Scientist: What surface does this binder cover on its target, a Rhodobacterales acetyltransferase annotated as a ribosomal protein N-acetylase?

Target: MIAAGRFVLRPLRRSDAGPIACFAGDARVARGTRSIPHPYPPGAAEALVERALSPSRSEDIWALDGSASGMGEFLGLIHLMPLDRAQDEISFWVAPPYWNTGLAREAVRAIVAANPHGSDAIFAEVFQDHPGGARALTHAGFEYLGDAEAFCVARGQIVPTWTYALQIRS

Starting minibinder: GLREEHKETLEKMKAAYEVYKEAYEKTGNKKELFKLYQIFEIAQQPYKEEARKLREEMRDEILGN

Predicted starting complex, target first:
Amino acid sequence: MIAAGRFVLRPLRRSDAGPIACFAGDARVARGTRSIPHPYPPGAAEALVERALSPSRSEDIWALDGSASGMGEFLGLIHLMPLDRAQDEISFWVAPPYWNTGLAREAVRAIVAANPHGSDAIFAEVFQDHPGGARALTHAGFEYLGDAEAFCVARGQIVPTWTYALQIRS
Amino acid sequence: GLREEHKETLEKMKAAYEVYKEAYEKTGNKKELFKLYQIFEIAQQPYKEEARKLREEMRDEILGN
């Protein structure tokens, strides 16, 4: 559990599969990510939850849970994946009903403050045509590093990105 | 360069994804669709690993590591 003010970041649970399938199944969400397929596969949300709970998982995933503040139990996901050299990559999406309410930057700030992997730096990559992600990162103190590109599964093509970083420890 | 080395893993991943998309239009069989999704997920992992390494090299150059 990581506190973020209006919500908490909690581990995934099997009951998240429904909300995940609903929101990740929205093309607007899928097209803003590198790896969410569209149309969303049956069973994919359940598989994601099982991978996230596995001891052999390659990343940690938290749900944004706003239930204590009168918001929904599932507002989005945030991922933190270990990289080489004591670094992490962060990625996130917010459920469409909660877009433009500041949840993404608050979740990012909470992860940075907690630094659950003890990393020296966190990197993020956002599609250039989804500037909301870039704003969330800059409001959380990330600095722009440069342009890159990534394959977007939902779009079936390589899409231009911006790379951001935040130094935590020297 | 590094883009050419990526090309084969990317094309394998795209091919598996296209098989899934075509099946999605033809069948309501959830077990078959999930199996095809799992094949896609497996095909995606080499591409994601190569892409991660390329990003690490780029970041190293920018940061002077």
């Amino acid at each position: 559990m990581i506190a973020a003010g209006r919500f908490v970041l909690r581990p995934l649970r099997r009951s998240d599969a429904g909300p995940i399938a609903c929101f990740a199944g929205d093309a607007r969400v899928a097209r803003g990510t590198r790896s969410i397929p569209h149309p969303y596969p049956p069973g994919a949300a359940e598989a994601l939850v099982e991978r996230a709970l596995s001891p052999s998982r390659s990343e940690d995933i938290w749900a944004l849970d706003g239930s204590a503040s009168g918001m929904g139990e599932f507002l989005g996901l945030i991922h933190l994946m270990p990289l080489d050299r004591a670094q992490d990559e962060i990625s996130f999406w917010v459920a469409p009903p909660y877009w433009n309410t500041g949840l993404a930057r608050e979740a990012v700030r909470a992860i940075v403050a907690a630094n659950p992997h003890g990393s020296d730096a966190i990197f993020a990559e956002v599609f250039q045509d989804h500037p909301g992600g870039a704003r969330a990162l800059t409001h959380a103190g990330f600095e722009y590093l440069g342009d890159a590109e990534a394959f977007c599964v939902a779009r079936g093509q390589i899409v231009p990105t911006w790379t951001y970083a935040l130094q935590i420890r020297s | 360069g590094l883009r050419e080395e990526h090309k084969e893993t990317l094309e394998k991943m795209k091919a598996a994804y296209e098989v899934y998309k075509e099946a999605y239009e033809k069948t309501g069989n959830k077990k078959e669709l999930f199996k095809l999704y799992q094949i896609f997920e497996i095909a995606q992992q080499p591409y994601k690993e190569e892409a991660r390494k390329l990003r690490e090299e780029m970041r190293d150059e920018i940061l002077g590591n």

Colleague: Its two helices cover a proline-rich loop, nearby helices, and strands bearing both hydrophobic and charged side chains. All structures and binding outcomes here are computed, not measured in a laboratory.

Scientist: Each round edits the best binder so far, the parent. Take Arg52 to Phe, in helix 2, where arginine rests against target Leu83. Does the binder become less sticky?

Colleague: No, it is predicted to be about equally sticky, so the parent stays. Phenylalanine keeps target Leu83 and adds Met81, apparently with little benefit.

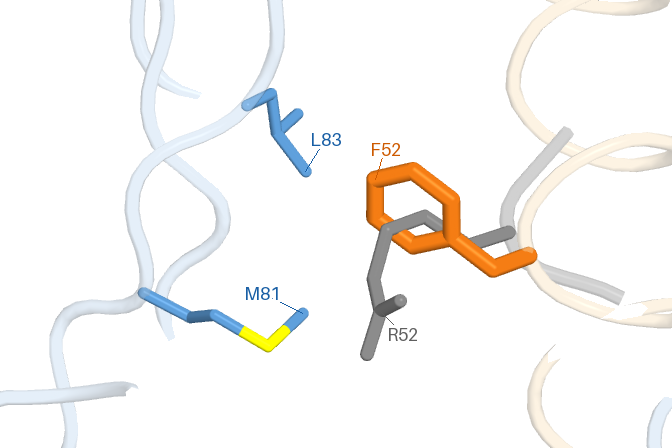
Arg52 to Phe, with the old side chain gray, the new one orange, and target Met81 and Leu83 blue. Each close-up shows one of several predicted models, with close polar atoms joined by dashes; the discussion ignores those that don't recur across predictions.

Scientist: Tyr24, in helix 1, lies against target Pro39. Does binding get worse or better with Tyr24 to Leu?

Colleague: Much worse, the prediction says. Leucine still touches that proline, so the contacts hardly explain the drop.

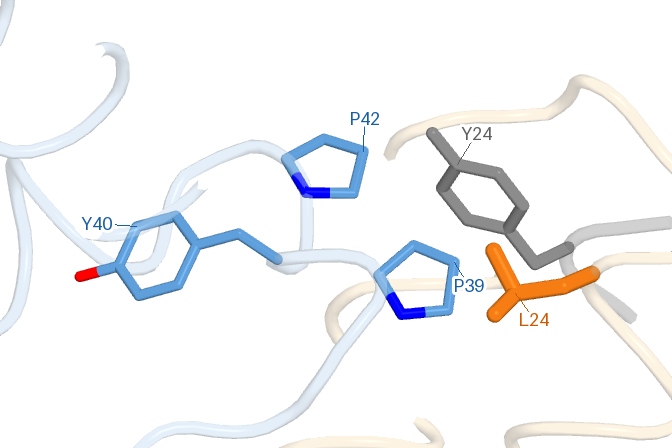
Tyr24 to Leu beside target Pro39, Tyr40 and Pro42.

Scientist: Lys30, in helix 2, meets target Pro42. What verdict would you give Lys30 to Met?

Colleague: Unfavourable; predicted binding goes down. Methionine keeps the contact, but binder Phe34 and Tyr37 lose their hold on the adjoining target helix, which may be the cost.

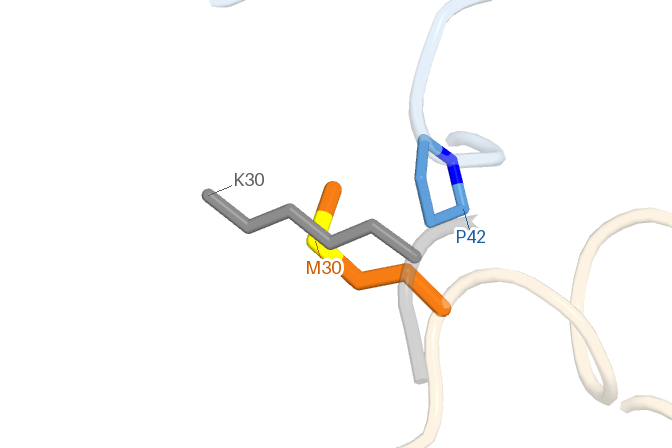
Lys30 to Met beside target Pro42.

Scientist: In helix 2, Tyr47 touches target Phe151 and hydrogen-bonds to its backbone, while Lys48 has no lasting partner. What follows from Tyr47 to Arg with Lys48 to Glu?

Colleague: Decline, predicted to be large. Glu48 forms a salt bridge with target Arg34, but like charges also meet: Arg47 with target Arg34, and Glu48 with target Glu89. The binder shifts and loses hydrogen bonds to the proline-rich loop. Repulsion and the missing ring may both contribute.

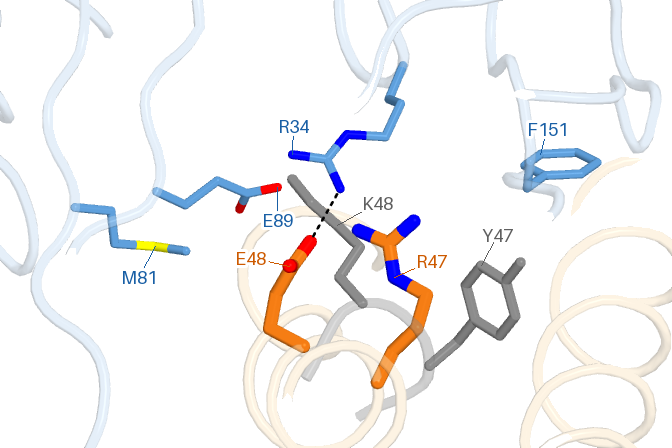
Tyr47 to Arg and Lys48 to Glu near target Arg34, Met81, Glu89 and Phe151, with the old binder overlaid on the new pose.

Scientist: Arg3 grazes target Glu149 and Ile158, and Arg52 touches target Leu83. How does affinity change with Arg3 to Trp plus Arg52 to Leu?

Colleague: Predicted affinity falls sharply. The binder cannot be placed reliably, and neither edit can be blamed separately.

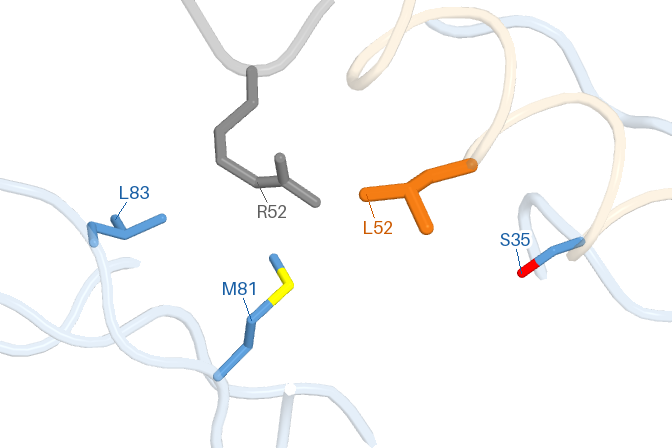
Arg52 to Leu, overlaid on the parent's pose, near target Ser35, Met81 and Leu83.

Scientist: Glu41, in helix 2, just brushes target Arg51. Does Glu41 to Lys make the binder less sticky?

Colleague: No, about equally sticky as modelled, so the parent stays. Lysine puts a positive charge near that arginine, perhaps tolerated because both side chains are flexible.

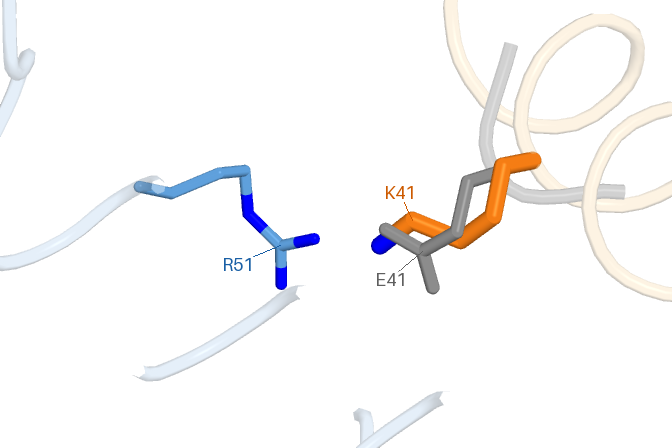
Glu41 to Lys beside target Arg51.

Scientist: Is binding worse or better with Tyr24 to Met and Arg52 to Tyr, at the contacts with target Pro39 and Leu83?

Colleague: Worse, by prediction. Both contacts persist, and Tyr52 adds hydrogen bonds to target Asp84. Losing the ring at binder position 24 may outweigh those, though this round cannot separate the edits.

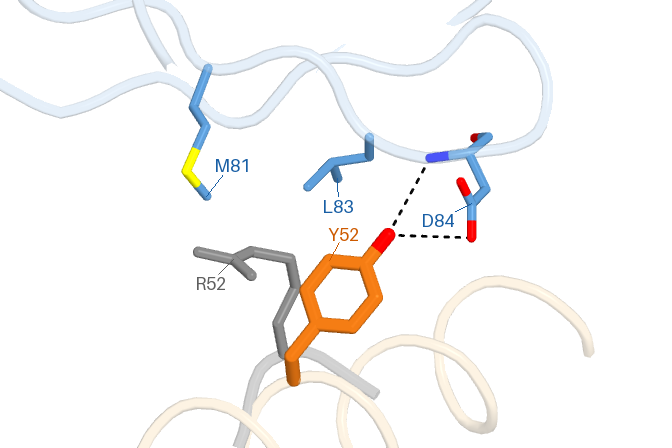
Arg52 to Tyr near target Met81, Leu83 and Asp84.

Scientist: Met58, late in helix 2, leans on target Thr163. What is your verdict on Met58 to Arg?

Colleague: Favourable; predicted binding goes up greatly, and this becomes the parent. Arginine hydrogen-bonds to the backbone of target Asp147 and lies against Ala148, while binder Arg55 gains a salt bridge with target Glu89. A long side chain tipped with hydrogen-bond donors plausibly suits this strand's accessible backbone.

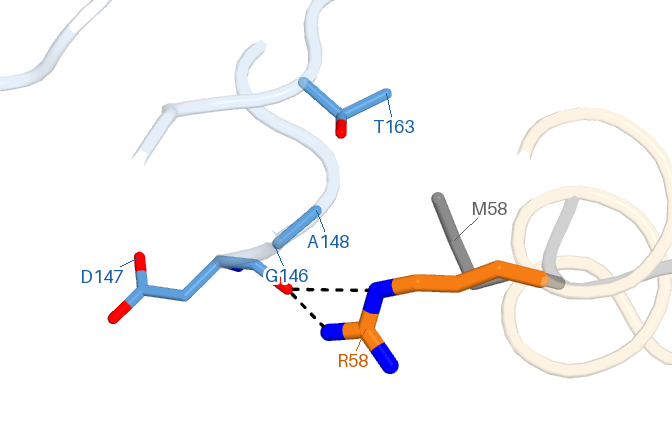
Met58 to Arg near target Gly146, Asp147, Ala148 and Thr163.

Scientist: Glu41 skims target Arg51, and Glu50, also in helix 2, has no regular partner. A verdict on Glu41 to Phe with Glu50 to Val?

Colleague: Improvement, in predicted binding, and both edits join the parent. Phe41 rests against target Arg51, binder Gln44 gains a hydrogen bond to the backbone of target Ser35, and Val50 stays unengaged. Aromatic rings pair well with arginine, a plausible reason, but neither edit is tested alone.

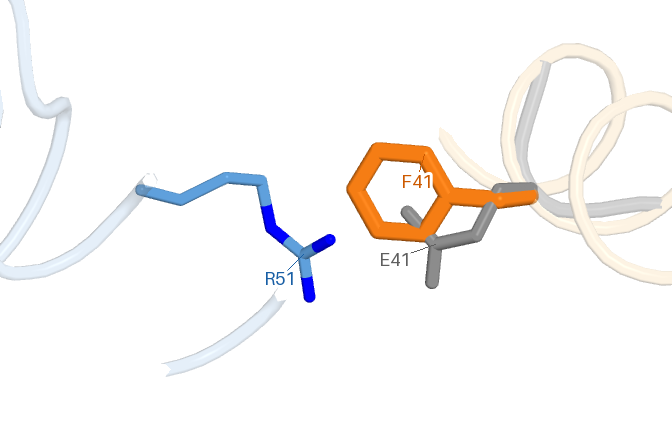
Glu41 to Phe beside target Arg51.

Scientist: Tyr20, in helix 1, touches target Pro39 and Pro41 and hydrogen-bonds to the former's backbone. Ile62 grazes target Leu145. How does affinity respond to Tyr20 to Glu with Ile62 to Leu?

Colleague: Predicted affinity falls steeply, and no dependable bound arrangement emerges. A carboxylate probably substitutes poorly for a ring against prolines, though both edits could matter.

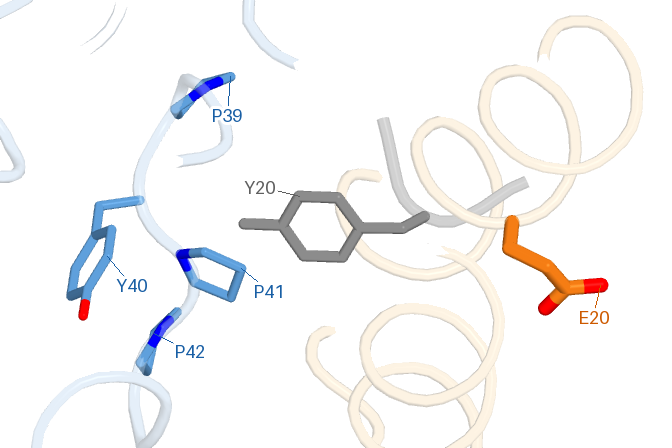
Tyr20 to Glu near target Pro39, Tyr40, Pro41 and Pro42.

Scientist: Ile42, in helix 2, has no stable contact, while Arg58 now touches target Ala148 and hydrogen-bonds to Thr163 and the Asp147 backbone. Is the binder less sticky with Ile42 to Lys and Arg58 to Met?

Colleague: No, it is expected to be about as sticky, and the parent stays. Methionine keeps only target Ala148. Given arginine's earlier gain, the contacts leave this tie unexplained.

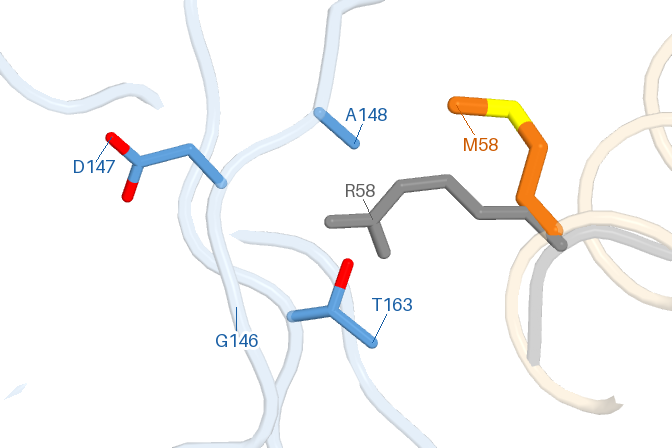
Arg58 to Met near target Gly146, Asp147, Ala148 and Thr163.

Scientist: Tyr37, in helix 2, touches target Pro41 and Ala44 and hydrogen-bonds to Arg51, the partner of binder Phe41. Worse or better with Tyr37 to Ile and Phe41 to Tyr?

Colleague: Far worse, as computed. Ile37 retains only target Pro41, and Tyr41 no longer lies against target Arg51. The shorter, branched isoleucine probably cannot bridge the target's loop and helix.

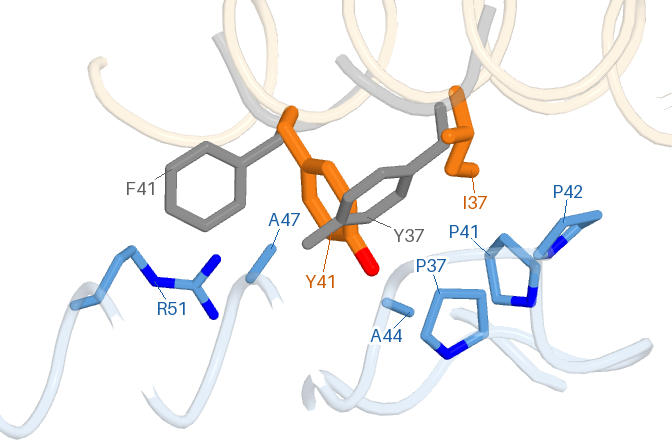
Tyr37 to Ile and Phe41 to Tyr near target Pro37, Pro41, Ala44 and Arg51.

Scientist: What verdict goes to Phe41 to Tyr with Arg58 to Trp, changing the partners of target Arg51 and of target Asp147, Ala148 and Thr163?

Colleague: Neutral; predicted binding is flat, and the parent stays. Tyr41 touches and hydrogen-bonds to target Arg51, which points to Ile37 as the previous round's likelier problem. Trp58 spreads over target Leu145, Gly146, Ala148 and Thr163, perhaps replacing hydrogen bonds with buried surface.

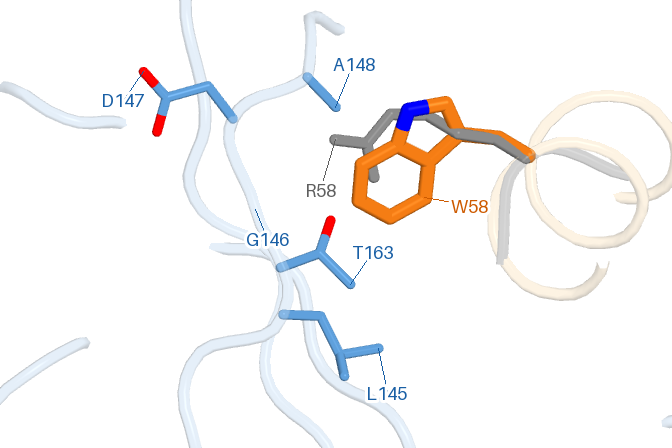
Arg58 to Trp near target Leu145, Gly146, Asp147, Ala148 and Thr163.

Scientist: Tyr17, in helix 1, meets target Pro37 and Val153 and hydrogen-bonds to the His38 backbone. Binder Tyr24 touches target Pro39. A verdict on Tyr17 to Phe with Tyr24 to Leu?

Colleague: Unchanged, roughly, in predicted binding, so neither is kept. Phe17 touches the same residues without the hydrogen bond, and Leu24 keeps target Pro39, though binder Tyr20 loses it. Why leucine is tolerated now is unclear; both the parent and the accompanying edit differ.

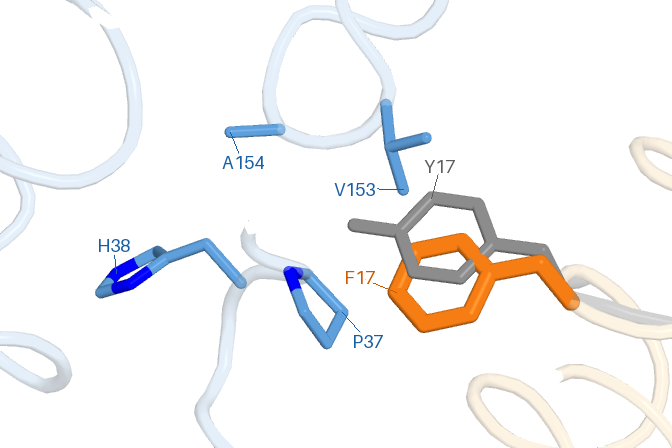
Tyr17 to Phe near target Pro37, His38, Val153 and Ala154.

Scientist: Tyr20 holds the target's prolines, while Arg59, in helix 2, forms a salt bridge with target Glu89 and touches Phe123 and Thr163. What happens to affinity with Tyr20 to Glu and Arg59 to Gly?

Colleague: Predicted affinity drops heavily, with no trustworthy placement of the binder. Glu20 is again suspect, but glycine also removes a side chain and may loosen the helix.

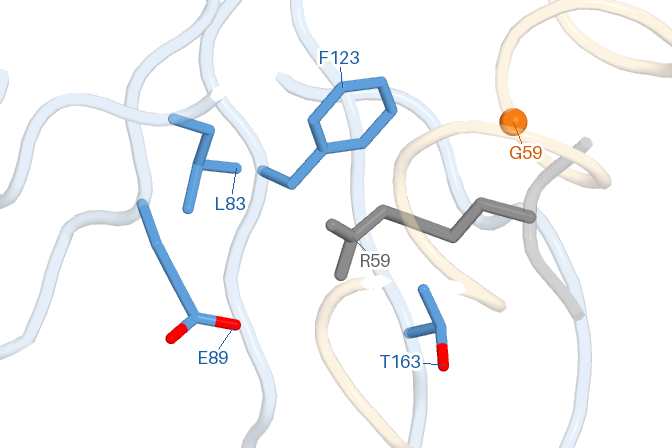
Arg59 to Gly, overlaid on the parent's pose, near target Leu83, Glu89, Phe123 and Thr163.

Scientist: Now Tyr20 to Val, at those same prolines, with Glu56 to Lys, in helix 2 near the like charge of target Asp84. Is the binder less sticky?

Colleague: Yes, less sticky in the prediction. Val20 scarcely reaches target Pro41, and Lys56 only brushes target Asp84. The lost loop contacts probably outweigh any relief of repulsion.

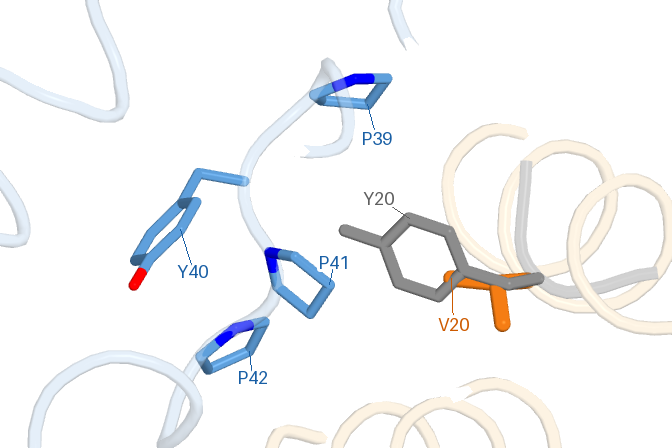
Tyr20 to Val near target Pro39, Tyr40, Pro41 and Pro42.

Scientist: With Glu56 near target Asp84 and Ile62 skimming target Leu145, is binding worse or better after Glu56 to Met and Ile62 to Leu?

Colleague: Neither, as modelled, and the parent stays. Met56 meets target Leu83 and Asp84, and Leu62 meets target Leu145, Gly146 and Thr163. Binder Arg58 and Arg59 lose polar contacts, possibly cancelling those gains.

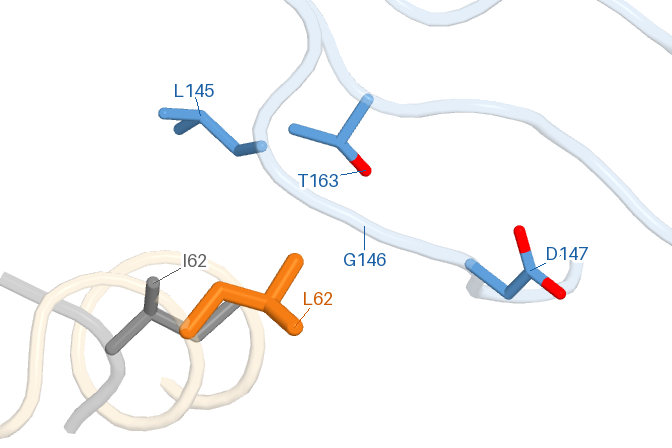
Ile62 to Leu near target Leu145, Gly146, Asp147 and Thr163.

Scientist: Which design comes out best?

Colleague: The one carrying Met58 to Arg, Glu41 to Phe and Glu50 to Val. It has a confidently modelled interface and is predicted to bind far better than the start.

Final sequence: GLREEHKETLEKMKAAYEVYKEAYEKTGNKKELFKLYQIFFIAQQPYKEVARKLREERRDEILGN

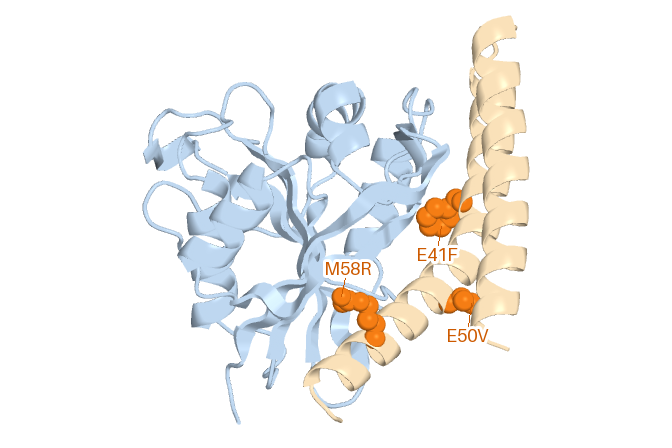
The final complex, with the target pale blue, the binder pale orange and the changed side chains as orange spheres.

Scientist: So what does this target want from a binder?

Colleague: The predictions favour aromatic rings along its proline-rich loop, especially binder Tyr20 and Tyr37, although both are changed only alongside other edits. Phenylalanine appears acceptable at binder position 17, while tyrosine is safest at 24. They also favour keeping Lys30 by target Pro42 and Tyr47 near target Phe151, and placing phenylalanine or tyrosine at 41 against target Arg51.

Over the strands, arginine at binder position 58 gives the clearest predicted gain, though tryptophan and methionine match it in later paired edits. Binder Arg55 and Arg59 complement target Glu89. Extra hydrophobic contact at binder positions 52, 56 and 62 brings no evident benefit. Above all, the predictions argue against trading the interface tyrosines for charged or smaller aliphatic side chains.